The target was galectin from Octodon degus.

Target sequence: MGSSTSYFYHPPNPFFASIRGGMYQYKVIVVSGNILPNGESLEINLRAGTDIAFHFKALFDEKYVVRNSQIRGSWGREETDPPGSMLLIPGQSFTVQITCEPTCYRVTVNDQHPLTYEHRLTDFPSIGHLEVTGDVMLTYVQC

Starting nanobody (VHH) binder, numbered sequentially along the chain: EVQLVESGGGLVQAGGSLRLSCVASGIIDEDGAMAWYRQPPGNERDWVATIIADDTYYADSVKGRFTVSRDNAKNTLYLQMNSLEPEDTATYYCWDYDNQIWGQGTLVTVSS

The predicted pose of the binder on its target:
Amino acid sequence: MGSSTSYFYHPPNPFFASIRGGMYQYKVIVVSGNILPNGESLEINLRAGTDIAFHFKALFDEKYVVRNSQIRGSWGREETDPPGSMLLIPGQSFTVQITCEPTCYRVTVNDQHPLTYEHRLTDFPSIGHLEVTGDVMLTYVQC
Amino acid sequence: EVQLVESGGGLVQAGGSLRLSCVASGIIDEDGAMAWYRQPPGNERDWVATIIADDTYYADSVKGRFTVSRDNAKNTLYLQMNSLEPEDTATYYCWDYDNQIWGQGTLVTVSS
């Protein structure tokens, strides 16, 4: 059997899973669910051991999305987009898709304009864990 | 078929300690994620701790008091609970993320 994709239906939150075989070019991560009515944030991390290769944090009321990495205990420079380019609304459903492209992670939210984040940690096989935390009820995770 | 069976619960006085065990019968990925959750009486199930390979994560309410660990040779997940408080009273559940299964739970009652 080659590399496998894992599928999770209505998993508990916070969510933790292995990314079987690690990250690789064009690997797709999908996180879907419902944002709690009074929710404040959603966080998705792709981890390599104690390092965070890709940190994605959305603050719902601020419509503010932070992307960063934590390597050897240190956070890098935060990347943010212009206000209003990412729409995660308390009380509504959502789907976040992260695609590992050759030079960046490409992120879409509800099929809206993609966000990109250039790779800062390129040992893709070492990126072996997905974490999802925040004020959501998860309905589907693929990794 | 994987099954998870928790044990080690019981009645304990505040300030005391308990060690919970979760034995898996079947194939468990040694690098996979496993967790402890708890359900206080009349409340929703809350996350307690997770172990992924050798990395551990804890809810704020239990940091410094609880330790999650795993013995892969015995297919067993542990939760060492120290300095127990009445608020720790709950049914504790073991969860395996990759197989998406819960154990049946073990009741912990902390009395003052």

The structures and binding effects described here are model predictions, and experiments might show otherwise.

The first trial made Y97→F in the binder's CDR3, where tyrosine packed against target F15 and F16 and hydrogen-bonded to the P14 backbone. The predicted grip on the target tightened, and the variant became the template, the design on which further mutations were made. F97 gave up the hydrogen bond, kept F15 and F16, and added target P12. A wholly nonpolar ring probably suited this proline- and phenylalanine-rich patch better.

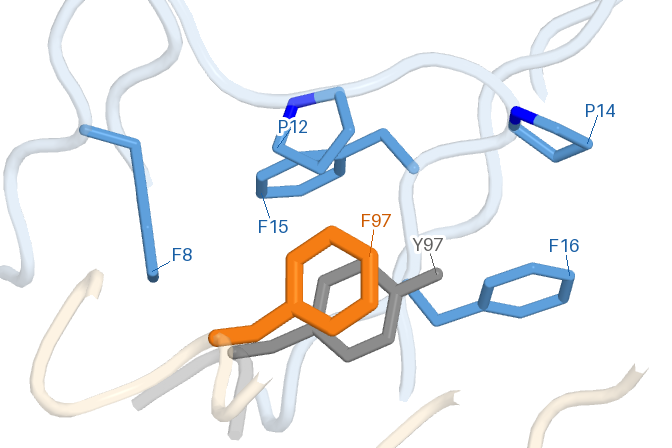
Y97→F with target F8, P12, P14, F15 and F16, showing the old side chain in gray, the new one in orange and target residues in blue. Dashes in these pictures mark polar contacts in a single prediction; some don't hold up in repeat predictions, and the text doesn't count them.

D98→E lengthened a CDR3 side chain that formed a salt bridge with target R20. Relative to the template, it strengthened the predicted association and was carried forward. E98 kept the bridge and hydrogen-bonded to the target's S18 backbone. The extra reach may have helped in this template, although that bond did not persist in later models.

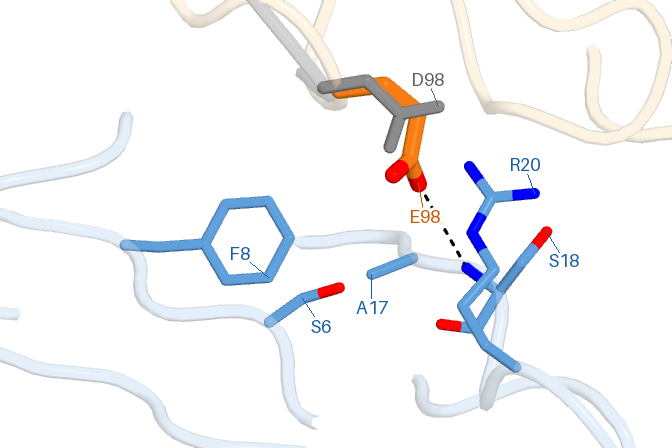
D98→E with target S6, F8, A17, S18 and R20.

A53→G removed a CDR2 methyl group that only grazed target H129. The variant was predicted to bind better and was kept. G53 made no stable contact with the target, so contacts did not explain the gain; added loop flexibility was one possibility.

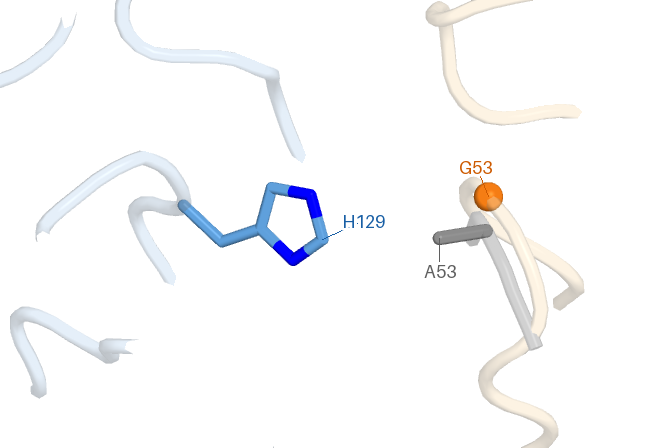
A53→G with target H129.

Y57→K replaced a CDR2 tyrosine that lay against target F16 and E131 and hydrogen-bonded to the latter. Its predicted effect was to weaken binding, and it was dropped. K57 still touched F16 and formed a salt bridge with E131, but sat near the positively charged target R47. Binder D55 also came close to the like-charged E131, and binder D31 lost a salt bridge with target R20. Repulsion and the missing ring probably outweighed the new ion pair.

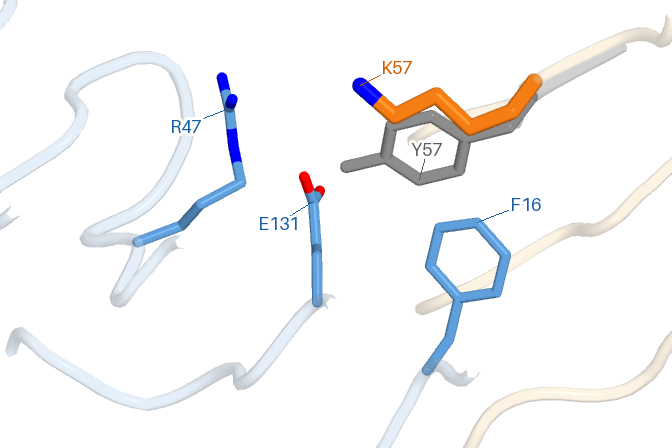
Y57→K with target F16, R47 and E131.

The binder was next altered by E98→S, which removed the carboxylate paired with target R20. Its modelled grip stayed about the same, and E98 was retained. S98 scarcely reached R20, and the model also lacked the salt bridge from binder D31 to R20 and the hydrogen bond from binder Y37 to the target's P14 backbone. That these losses were tolerated suggested that the charge at position 98 was not essential.

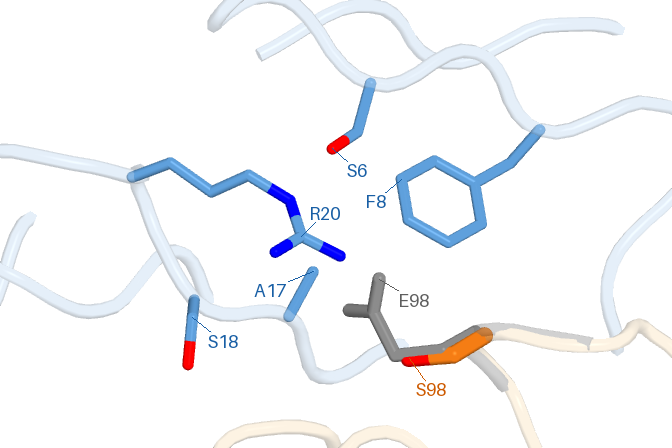
E98→S with target S6, F8, A17, S18 and R20.

D55→Y changed a CDR2 aspartate that made only glancing contact with target G49 and H129. It strengthened the computed association and entered the template. Y55 packed against target G49, T50 and H129, while binder I52 gained contact with target F16. The large ring likely covered surface that the short, charged aspartate had left unused.

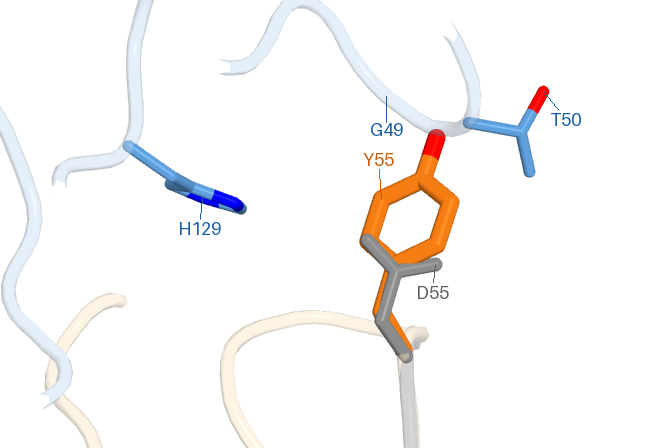
D55→Y with target G49, T50 and H129.

D31→I was made in CDR1, at a residue whose backbone hydrogen-bonded to target S18. The variant showed neither gain nor loss in predicted binding and was set aside. I31 kept that bond and rested against target R20, an added contact that apparently contributed little.

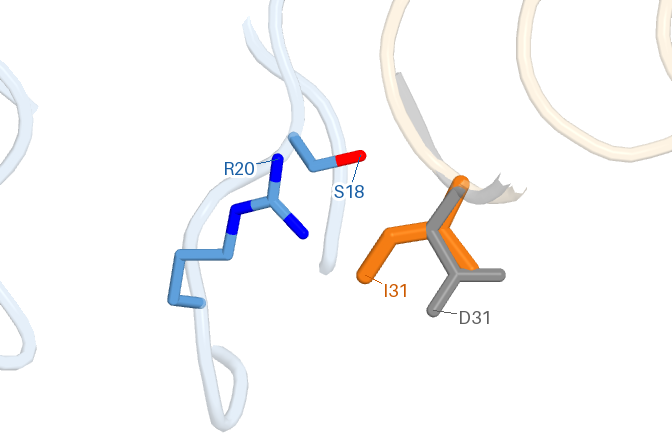
D31→I with target S18 and R20.

I52→H replaced a CDR2 isoleucine nestled against target F16, A17 and H129. Predicted binding was left essentially as it was, and I52 stayed. H52 preserved this packing and added hydrogen bonds to target S18 and H129, while binder E98 lost a contact with target F8. The new bonds may only have repaid the cost of shielding a polar ring from water.

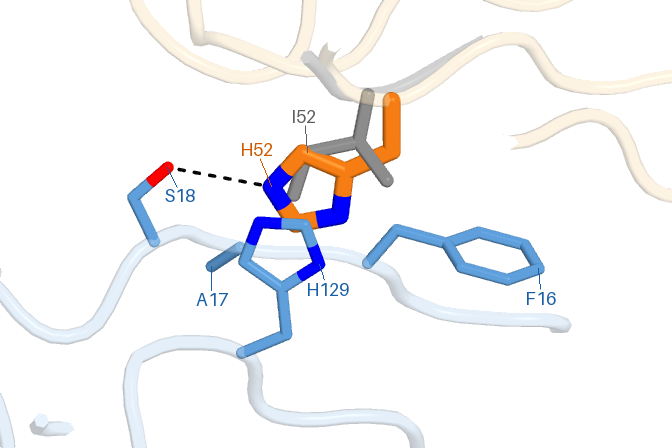
I52→H with target F16, A17, S18 and H129.

F97→K put a charged side chain in place of the CDR3 ring that contacted target P12, F15 and F16. The predicted grip loosened greatly, and the mutation was discarded. No reliable bound arrangement emerged, so new contacts could not be assigned. Lysine probably could neither replace the ring's packing nor satisfy its charge in this nonpolar patch.

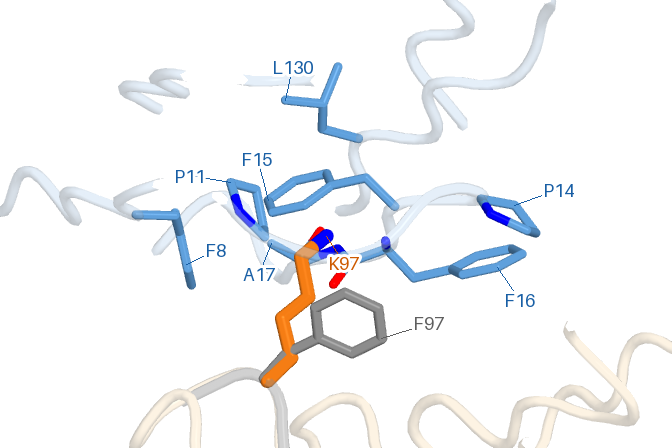
F97→K, overlaid on the earlier design's pose, with target F8, P11, P14, F15, F16, A17 and L130.

D29→H replaced a CDR1 aspartate that was salt-bridged to target R20. It did not appreciably alter the predicted association, and the template kept D29. H29 only brushed R20, suggesting that the bridge had been worth little, as is common for ion pairs exposed to water.

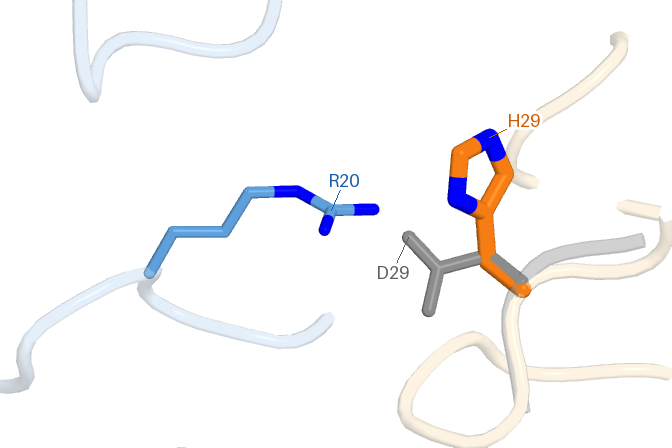
D29→H with target R20.

D31→T returned to the CDR1 residue bonded through its backbone to target S18. The variant was predicted to bind about as well as the template and was not adopted. T31 retained the backbone bond and added a hydrogen bond to target R20, which may have been no better than bonding to water.

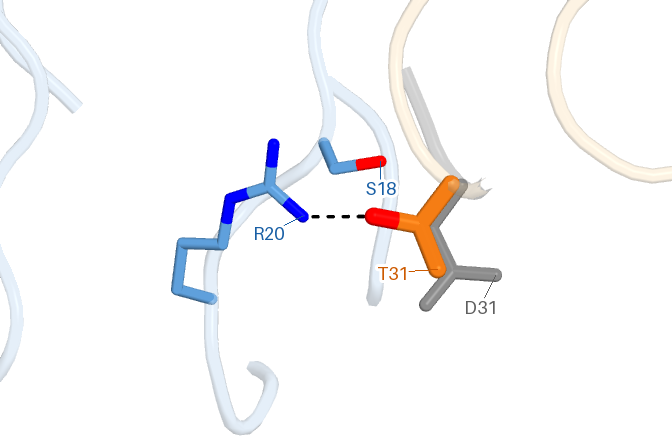
D31→T with target S18 and R20.

I52→M exchanged the branched CDR2 side chain touching target F16, A17 and H129 for a longer, unbranched one. The computed effect was weaker binding, so I52 was retained. M52 touched the same residues, binder Y57 gained packing and a hydrogen bond with target E131, and binder E98 lost target F8. These contacts offered no clear explanation, though flexible methionine may have fitted less snugly than isoleucine or histidine.

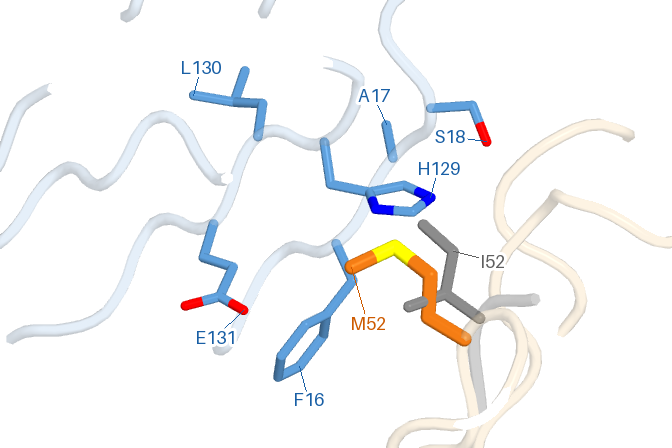
I52→M with target F16, A17, S18, H129, L130 and E131.

E98→D restored the starting residue in CDR3, where glutamate now touched target F8 as well as pairing with R20. The predicted grip was about unchanged, and the template kept E98. D98 held the salt bridge but not the F8 contact. Together with the serine result, this suggested that glutamate's earlier advantage was modest or depended on the surrounding sequence.

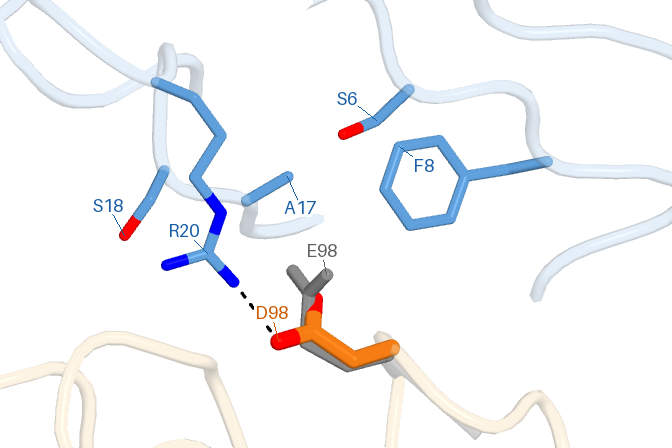
E98→D with target S6, F8, A17, S18 and R20.

D31→L placed leucine at the CDR1 position whose main chain bonded to target S18. Relative to the template, the modelled association hardly changed, and the mutation was not kept. L31 made the same bond, as aspartate, isoleucine and threonine had. This position therefore seemed to act through its backbone.

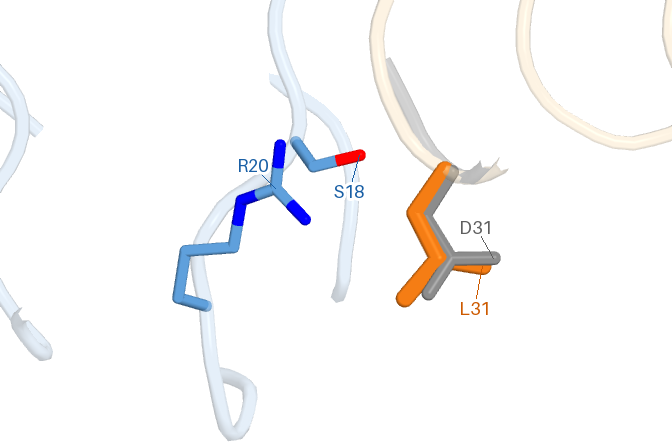
D31→L with target S18 and R20.

I52→N introduced a small amide at the CDR2 site bordered by target F16, A17 and H129. The variant was predicted to bind far worse and was dropped. N52 still touched F16 and H129 but lost A17, and binder Y55 and E98 lost their packing on target H129 and F8, respectively. New hydrogen bonds, from binder Y55 to the target's T50 backbone and from binder Y57 to target E131, did not compensate. Since histidine had been tolerated, poor filling of the site was a likelier cause than polarity alone.

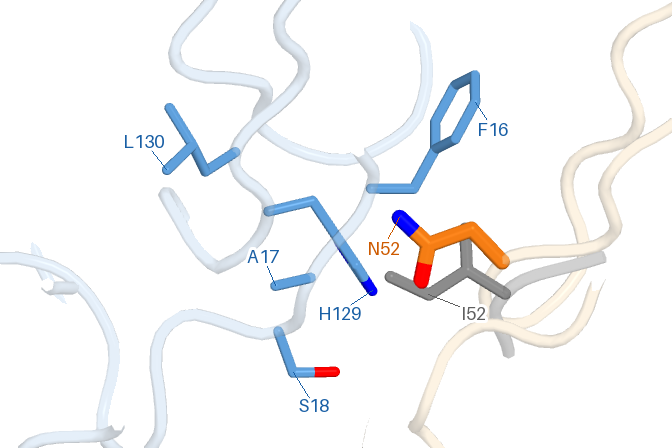
I52→N with target F16, A17, S18, H129 and L130.

D29→Q substituted a neutral amide for the CDR1 carboxylate paired with target R20. Predicted binding remained much the same, and the template was unchanged. Q29 made little contact with R20, and binder I52 and E98 lost their packing on target F16 and F8, respectively. As with histidine, the salt bridge appeared dispensable.

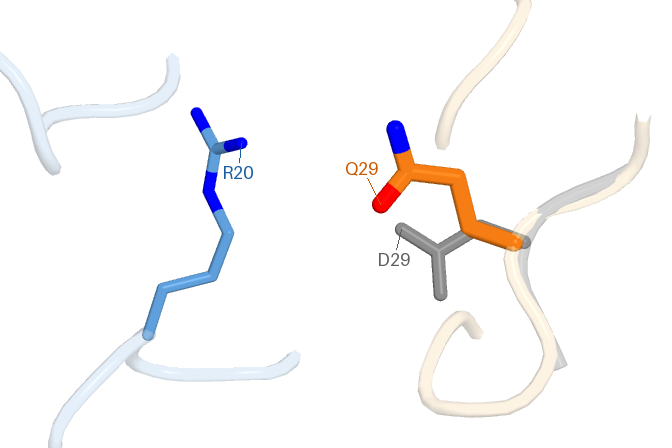
D29→Q with target R20.

The best design carried A53→G/D55→Y/Y97→F/D98→E. It was predicted to bind far better than the starting nanobody, and its interface was modelled with confidence.

Final sequence: EVQLVESGGGLVQAGGSLRLSCVASGIIDEDGAMAWYRQPPGNERDWVATIIGDYTYYADSVKGRFTVSRDNAKNTLYLQMNSLEPEDTATYYCWDFENQIWGQGTLVTVSS

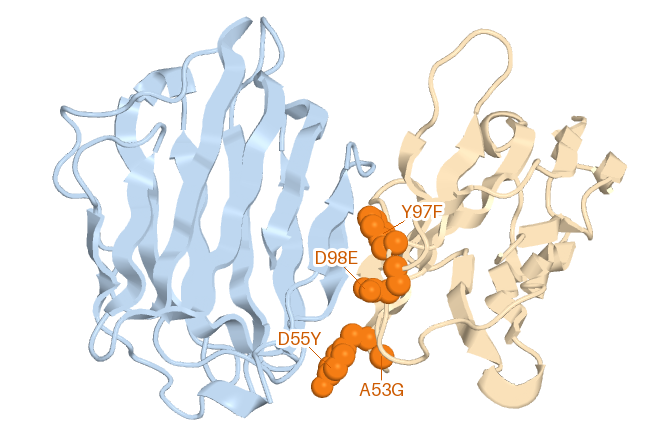
The whole final complex, with the target in pale blue, the binder in pale orange and the side chains that differ from the start as orange spheres.

Overall, the predictions favored nonpolar coverage of target P12, P14, F15 and F16. Binder position 97 did best with phenylalanine. Around it, binder A33, W47 and T50 met target F16, and binder Y37, W95 and W102 met target P12, while binder Q100 hydrogen-bonded to the backbone of target Y7 and Y9; these supporting positions were not varied. In CDR2, the models favored isoleucine or histidine at 52 against target F16, A17 and H129, glycine at 53, and tyrosine at both 55, over target G49, T50 and H129, and 57, against target F16 and R47.

Binder positions 29, 31 and 98, near target S18 and R20, were permissive when changed singly, with at most a context-dependent preference for glutamate at 98. The predictions argued against lysine at 97 or 57 and asparagine or methionine at 52, and they generally rewarded well-fitted packing more than added hydrogen bonds or salt bridges.